Biochemist: The target is thymidylate synthase from Clostridiaceae, possibly just one domain of it: MKILIICSKSGGRFFQGEAFVKTDGIFANERVIPNFRNILYREDELEKNQHDLIEKECLFSEKVVQIVHLPNTYDILIDDPLEYFVEDFKYHDLAIAIGIHEDILIELPRLISKSGGKALIVPLESRTWLTKWVRDKTIEGCNKYNIEYAFPKPFCALEHGDFNLINNFIDEFRVGRPKFRLFVDKDKTILKAKVLITTPCGNLYNISKKLEGKKLGKEAKEAVAKYWHSFSCLGDVQIDPEVGDTIVHIGGHIHYSAIDDAEIIYIDK

The starting binder is a nanobody of 115 residues: QLQLVESGGGLVQAGGSMRLSCAASRNEFLFYMGWHRQAPGKQRELVAKIIMNVIEYADSVKGRFTISRDNTKNTVYLQMNSLKVEDTAVYYCAAQTFEDPGLYWGQGTQVTVSS

A model of the two together, with the target as the first chain:
């Protein structure tokens, strides 16, 4: 599966006090893209040979064929969204659109379909990134061009659903709602923690290393809370009225509850 | 279940300083800790909060108030400097667990700033 990433240039992010925050470059450029370089490149070899990751920066995998950075400054009315793209889209199977202007997003189904795109993931790290009306218009465009879609809120809530290409993305890239496999001795001590599905922000790899030596249950869950807390989640801190909670808290709960949902393998019996 | 206990309130002269403390009754790693206040006849408003390592202040207190957190004791502090009469309110500690979407509240501590 070939991936197109569409995001905004690096820039400031403001919490909900920003009346006109239409884009976000921070989540994509400081969390998702660096993490995808590690996942897509080879998780198991990261600790053995980190120099290979550096030398292939432009090729973190043959899987991410292009990263498109849109500007942070827009006219009040966008007549032609193509004017904001520096280059044409390369052929891809699935596009991920992160923190881009809503008027550009509405046109994406049409634009990606011209380059082979058959699925679109639009992560929502803030209540301000996407209005219901724009989401409905984007879905209309996806249906018109026979494009699968997902709007995970937050991105680490992405899981299997009714769309086959999106399910295949999760399976091939092992990214979405976090899942551990825990190897536990007879005393319920975690000997090893494998990441089966990592979160898009990459926090789960740091957490997994900190689980070794912890008791399964409360001690392991508190370790998740501690190490998730020390890695800055970029989710919105304000209550999202659609979900009745903050996006950052939903992300935190997702990581915390991954211990309860973990695959447990008992050894040394 | 989770209980929050505020301390440090009282009477202070305008221009003075005061430090509030709030301790959680359980030794668990909390998701969110913060301070809200309610002045007479007004609605409760956010003063300051810490979520992870991100700090947020109400505009009315920026530069005068400082929130800090001791995760080893599950305790949050509010250092209030350059106090004004309009800072007079009941100050409530708030916390959130990783499990629950709702906030837990303390009983509040009175802060009175006299001119």
């Amino acid at each position: 599966m070939k991936i197109l990433i569409i995001c905004s240039k690096s820039g400031g992010r403001f919490f909900q006090g920003e009346a006109f925050v239409k884009t976000d470059g921070i989540f994509a450029n400081e969390r998702v893209i660096p993490n995808f370089r590690n996942i897509l490149y080879r998780e198991d070899e990261l600790e053995k040979n980190q120099h290979d990751l550096i030398e292939k920066e432009c090729l973190f995998s043959e899987k991410v064929v292009q990263i498109v950075h849109l500007p942070n400054t827009y006219d009040i009315l966008i007549d032609d969204p193509l004017e904001y793209f520096v280059e044409d889209f390369k052929y891809h199977d699935l596009a991920i659109a992160i923190g881009i202007h809503e008027d550009i997003l509405i046109e994406l189904p049409r634009l990606i379909s011209k380059s082979g795109g058959k699925a679109l993931i639009v992560p929502l790290e803030s209540r301000t990134w996407l209005t219901k009306w724009v989401r409905d218009k984007t879905i209309e465009g996806c249906n018109k061009y026979n494009i699968e879609y997902a709007f995970p809120k937050p991105f680490c809530a992405l899981e299997h659903g009714d769309f086959n290409l999106i399910n295949n993305f999760i399976d091939e890239f092992r990214v979405g709602r976090p899942k551990f496999r825990l190897f536990v001795d007879k005393d319920k001590t975690i000997l090893k923690a494998k990441v089966l599905i990592t979160t898009p922000c990459g926090n789960l790899y740091n957490i997994s290393k900190k689980l070794e030596g912890k008791k399964l249950g409360k001690e392991a869950k508190e370790a998740v809370a501690k190490y998730w807390h020390s890695f800055s989640c970029l989710g919105d801190v304000q209550i999202d009225p659609e979900v009745g909670d903050t996006i950052v808290h939903i992300g935190g709960h997702i990581h915390y509850s991954a211990i309860d949902d973990a695959e447990i393998i008992y050894i040394d019996k | 279940q989770l209980q929050l206990v505020e301390s440090g309130g009282g009477l202070v002269q305008a221009g003075g300083s005061m430090r509030l403390s709030c301790a959680a009754s359980r030794n668990e790693f909390l998701f969110y800790m913060g301070w809200h206040r309610q002045a007479p006849g007004k609605q409760r408003e956010l003063v300051a909060k810490i979520i992870m390592n991100v700090i947020e202040y109400a505009d009315s207190v920026k530069g005068r108030f400082t929130i800090s957190r001791d995760n080893t004791k599950n305790t949050v502090y509010l250092q209030m400097n350059s106090l004004k009469v309009e800072d007079t309110a009941v100050y409530y500690c708030a916390a959130q667990t990783f499990e629950d979407p709702g906030l837990y509240w303390g009983q509040g501590t009175q802060v009175t700033v006299s001119s």

Where do they meet?

Structural biologist: Mainly on the target's helical stretches around Trp228 and His229 and from Val248 to Tyr256, with neighbouring loops contributing. All three of the nanobody's CDR loops reach this surface. Every structure and outcome here is computed, not measured. Numbering runs sequentially along each chain and follows no antibody scheme.

Biochemist: The first step changes the binder's Gln96 to His, in CDR3. What does the glutamine do?

Structural biologist: It lies against the target's His249 and hydrogen-bonds to it. With histidine, the design ranks far worse and cannot be placed reliably, so the starting sequence remains the incumbent, our best so far. A rigid ring probably cannot reproduce the reach and bonding geometry of glutamine's amide.

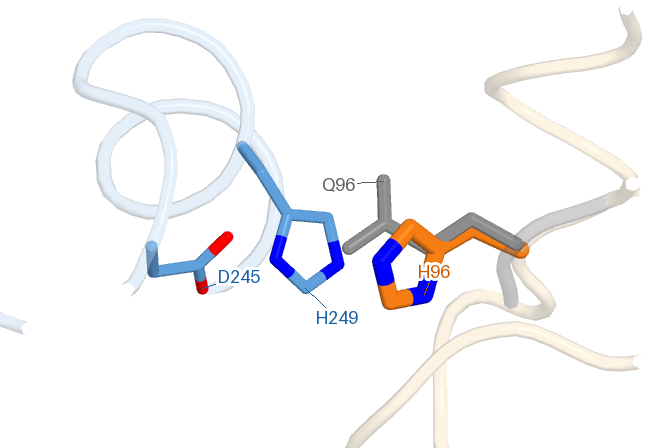
Gln96 to His, overlaid on the earlier pose, with the old side chain gray, the new one orange, and target Asp245 and His249 blue. In every panel, a dashed line is a polar contact in that particular model; the text counts only contacts that most of the models share.

Biochemist: What about Glu28 to Lys in CDR1, together with Gln96 to His?

Structural biologist: Glu28 only grazes the target's Glu222, while Gln96 has its bond to His249. The pair comes out far behind in the prediction, with no dependable binding mode. Lysine near an acidic residue looks reasonable, but the histidine alone already causes a large loss, so the lysine's effect cannot be read.

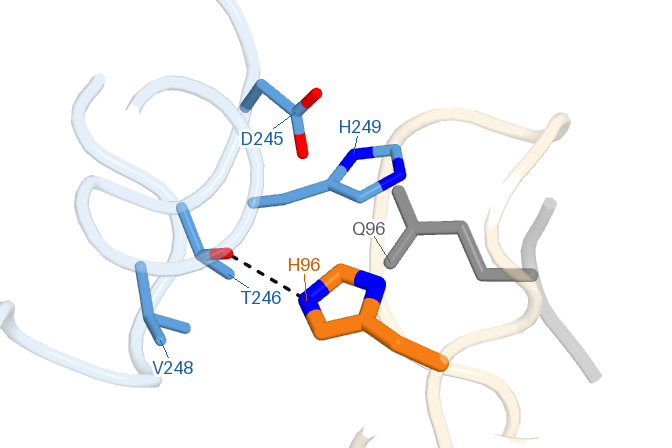
Gln96 to His beside target Asp245, Thr246, Val248 and His249.

Biochemist: And Asn53 to Gly, in CDR2?

Structural biologist: Asn53 brushes the target's His229 and Ser232. The glycine variant is a poorer predicted binder, with an uncertain pose, and is dropped. Such light contacts hardly explain that; perhaps glycine leaves the loop too flexible.

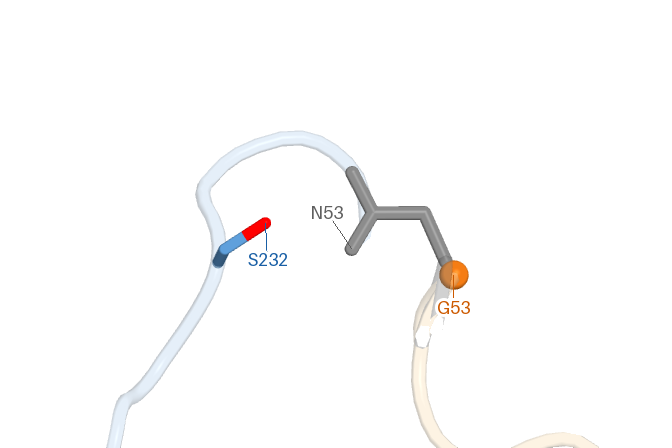
Asn53 to Gly, overlaid on the earlier pose near target Ser232.

Biochemist: What happens with Phe31 to Thr, in CDR1?

Structural biologist: The phenyl ring nestles against the target's Trp228, Val248 and His249. Replacing it brings a large predicted loss, and no convincing complex emerges. Threonine is probably too short and polar to cover that aromatic and aliphatic patch.

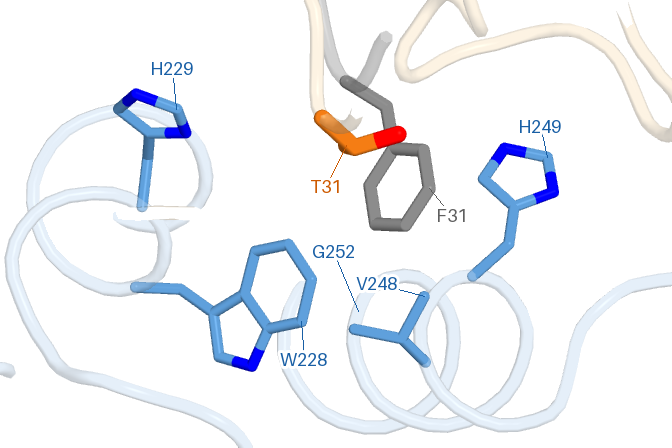
Phe31 to Thr among target Trp228, His229, Val248, His249 and Gly252.

Biochemist: Suppose Phe29 to Tyr, Phe31 to Tyr, Asn53 to Asp and Glu99 to Asp come together.

Structural biologist: Phe29, in CDR1, rests on the target's Ala225, Lys226 and His229, and its backbone bonds to Glu222. Glu99, in CDR3, forms a salt bridge with the target's Lys221, touches Tyr256 and sits near the similarly charged Asp260. Phe31 and Asn53 are as described. This variant ranks far worse and has no trustworthy placement, leaving the incumbent unchanged. Conservative substitutions can still bury a hydroxyl or pull a charge out of reach, but none is isolated here.

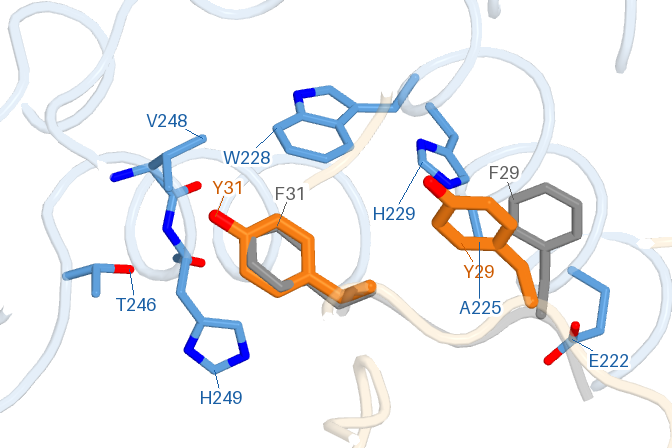
Phe29 to Tyr and Phe31 to Tyr, overlaid on the earlier pose near target Glu222, Ala225, Trp228, His229 and His249.

Biochemist: How does Phe29 to Pro fare alone?

Structural biologist: It removes the ring lying along the target's Ala225, Lys226 and His229. The modelled interaction gets stronger, and this becomes the incumbent. Proline sits against the target's Glu222, Ala225 and Tyr256, without the earlier backbone hydrogen bond, and the binder's Phe98 now reaches His229. Proline may steady CDR1 while leaving room for CDR3 to settle against the helix.

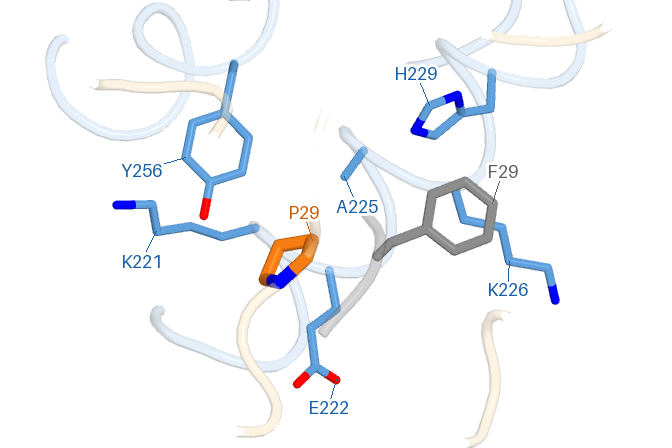
Phe29 to Pro with target Glu222, Ala225, Lys226, His229 and Tyr256.

Biochemist: On that background, what about Met52 to Ser in CDR2 and Pro101 to Ser in CDR3?

Structural biologist: Met52 contacts the target's Trp228, His229, Ser232, Cys233 and Val248, and Pro101 leans on Asp245. The pair ranks better, and both are carried forward. Ser52 touches His229 and hydrogen-bonds to it, Ser101 stays against Asp245, and the binder's Lys49 recovers a bond to the target's Val237 backbone that the starting design had. Well-placed polar bonds may outweigh the lost methionine packing, though neither serine can take the credit alone.

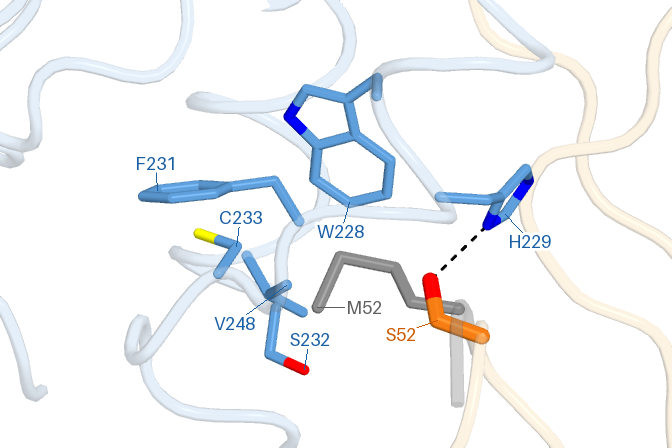
Met52 to Ser beside target Trp228, His229, Ser232, Cys233 and Val248.

Biochemist: What does Leu30 to Ile do in CDR1?

Structural biologist: Leu30 hydrogen-bonds to the target's His229 through its backbone. Isoleucine gives a predicted gain and joins the incumbent. The backbone bond persists, while the binder's Glu99 loses its contact with the target's Tyr256, so the contacts offer no clear explanation. A side chain branched close to the backbone might favor the loop's bound shape.

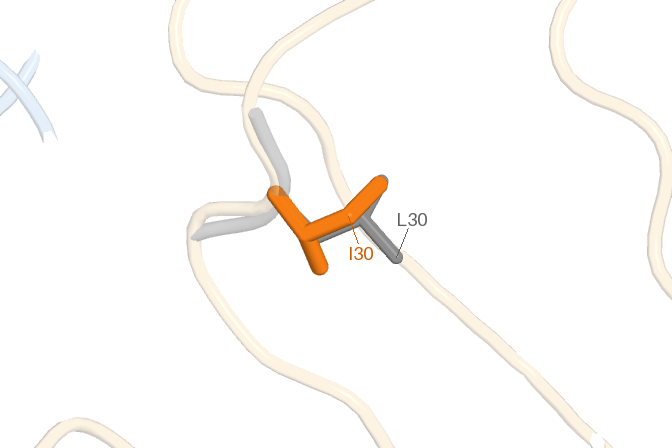
Leu30 to Ile, with no target residue close enough to be drawn.

Biochemist: The next step combines Asn53 to Arg and Glu56 to Leu in CDR2 with Asp100 to Arg and Gly102 to Ser in CDR3. What changes?

Structural biologist: In the incumbent, Asn53 hydrogen-bonds to the target's Ser232, Glu56 to Gln238, and the backbone of Asp100 to His249. Gly102 has no lasting contact. The combination comes out ahead in the prediction, and all four are kept.

Arg53 bonds to the backbone of the target's Ser230, Leu56 just skims Gly17 and Gln238, and Arg100 retains the backbone bond to His249. Ser102 still has no steady partner, but the binder's Ser101 gains a hydrogen bond to the target's Asp245. Removing two acids and adding two arginines may suit a site carrying Glu222, Asp245 and Asp260, although no new salt bridge appears and the individual effects cannot be separated.

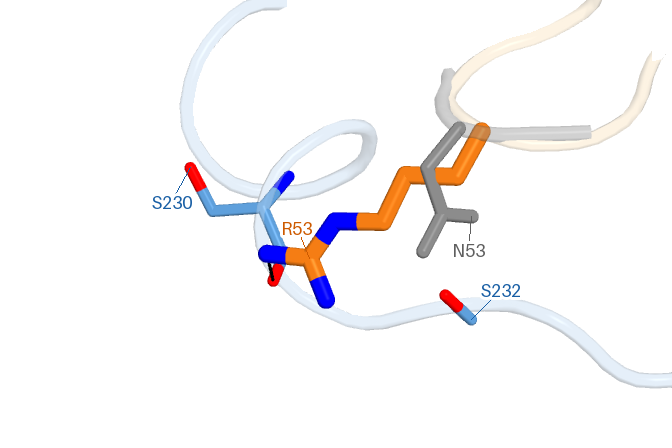
Asn53 to Arg near target Ser230 and Ser232.

Biochemist: And Phe31 to Tyr by itself?

Structural biologist: Phe31 still lies against the target's Trp228, Val248 and His249. The modelled interaction gets much weaker, with no reliable pose, so phenylalanine stays. Tyrosine adds only a hydroxyl, which suggests that the patch lacks either room or a bonding partner for it. Being aromatic is apparently not enough.

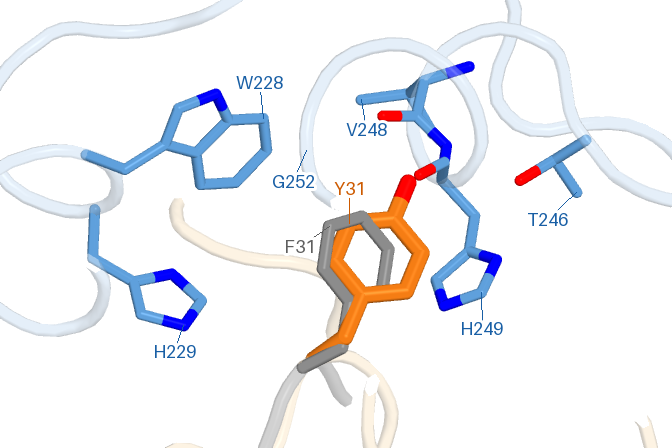
Phe31 to Tyr, overlaid on the earlier pose among target Trp228, His229, Thr246, Val248 and His249.

Biochemist: How about Phe31 to Asn?

Structural biologist: That swaps the ring on the same patch for a small amide. The variant is a far poorer predicted binder, and its position on the target is unresolved. Together with threonine and tyrosine, it points to a need for a large, fully nonpolar side chain that fits closely.

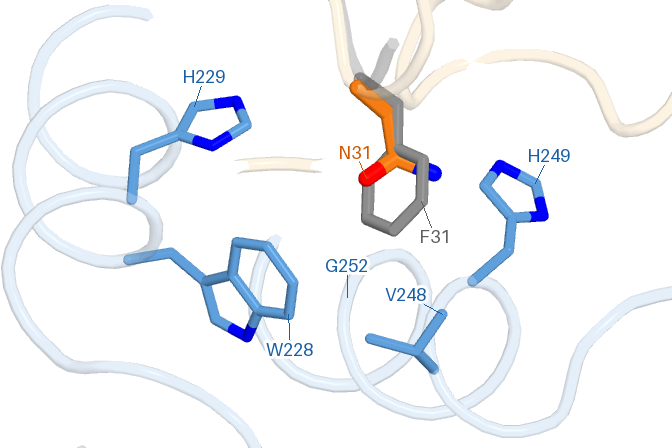
Phe31 to Asn, overlaid on the earlier pose among target Trp228, His229, Val248, His249 and Gly252.

Biochemist: What follows from Ile30 to His?

Structural biologist: Ile30 meets the target through its backbone bond to His229. Histidine ranks worse and is not kept. That bond survives, the binder's Ser52 shifts its hydrogen bond from the side chain of His229 to the backbone, and Leu56 picks up contact with the target's Val237. Since leucine, isoleucine and histidine all make the same backbone bond, this side chain probably acts indirectly, through the shape of the loop.

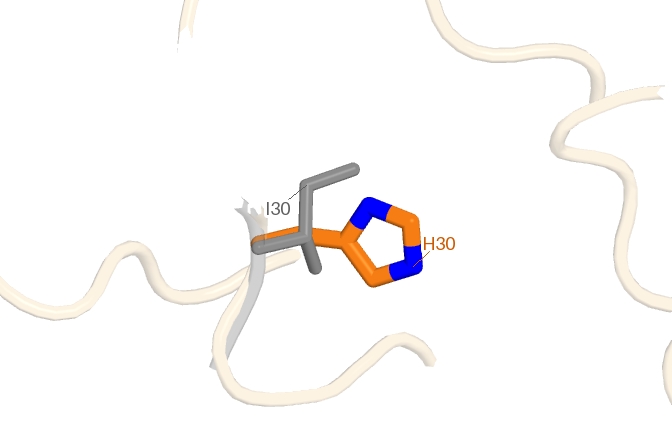
Ile30 to His, with no target residue near enough to appear.

Biochemist: Now take Pro29 to Phe, Phe31 to Asn, Ile51 to Ser and Leu56 to Lys together.

Structural biologist: Pro29 contacts the target's Glu222, Ala225 and Tyr256, and Phe31 covers the Trp228 patch. In CDR2, Ile51 rests on the target's Val237, and Leu56 lightly meets Gly17 and Gln238. The result is a large predicted loss with no credible docking, so the incumbent stands. Asparagine at position 31 could account for that alone, leaving the other substitutions unjudged.

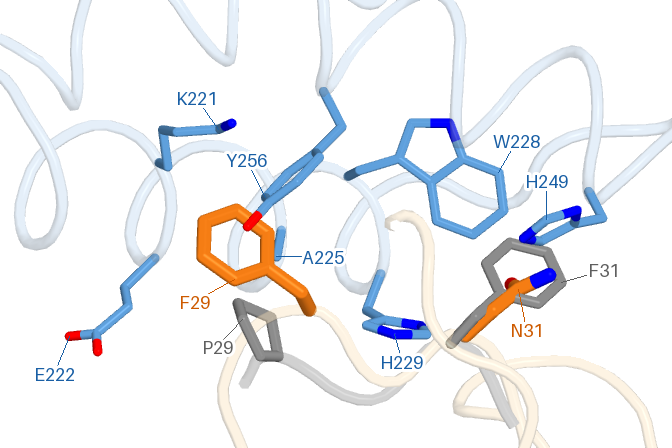
Pro29 to Phe and Phe31 to Asn, overlaid on the earlier pose near target Glu222, Ala225, Trp228, His249 and Tyr256.

Biochemist: What about Phe31 to Gly, Leu56 to Gln, Tyr57 to Phe and Glu99 to Thr?

Structural biologist: Phe31 and Leu56 have the contacts just described, and Tyr57, in CDR2, makes no consistent contact. Glu99 pairs with the target's Lys221, close to Asp260. This design falls far behind in the prediction and has no well-defined pose. Losing the phenyl ring is the likeliest cause, given the single substitutions there, though removing the salt bridge may contribute.

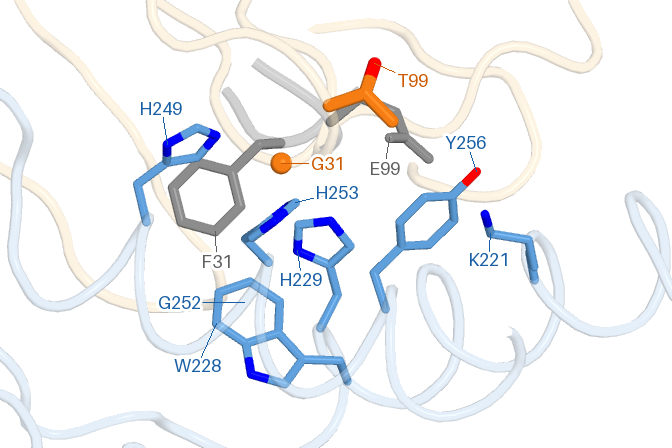
Phe31 to Gly and Glu99 to Thr with target Lys221, Trp228, His229, His249 and Tyr256.

Biochemist: Which design is best overall?

Structural biologist: The incumbent from the ninth step, which ranks far better than the start. It carries Phe29 to Pro, Leu30 to Ile, Met52 to Ser, Asn53 to Arg, Glu56 to Leu, Asp100 to Arg, Pro101 to Ser and Gly102 to Ser, and its interface is predicted with confidence.

Its sequence is: QLQLVESGGGLVQAGGSMRLSCAASRNEPIFYMGWHRQAPGKQRELVAKIISRVILYADSVKGRFTISRDNTKNTVYLQMNSLKVEDTAVYYCAAQTFERSSLYWGQGTQVTVSS

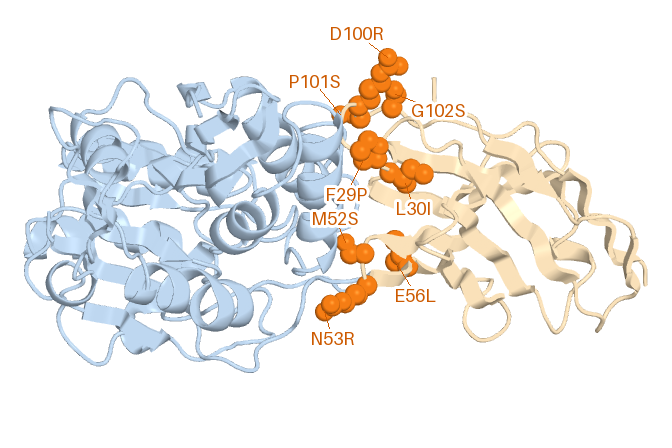
The whole final complex, with the target pale blue, the binder pale orange and the side chains that differ from the start as orange spheres.

Biochemist: So what does this target want from a binder?

Structural biologist: The predictions favor a nonpolar aromatic centre surrounded by hydrogen bonds. Phe31 covers the target's Trp228, Val248 and His249. Phe98, never varied, lies against the target's Ala225, Trp228, His229, Gly252 and Tyr256. The target's His249 bonds to Gln96 and the backbone at binder positions 97 and 100, while its His229 bonds to Ser52 and the backbone at position 30.

In CDR1, the predictions favor proline at 29 and isoleucine at 30. Small hydroxyl side chains at 52 and 101 and arginines at 53 and 100 are supported only as parts of combinations. The best model also keeps Lys49 and Ile51 at the target's Val237, and acidic Glu99 opposite its Lys221.

The substitutions to avoid, as modelled, are glycine at 53, histidine at 30 and, above all, histidine at 96 or a smaller or more polar residue at 31, even one as similar as tyrosine.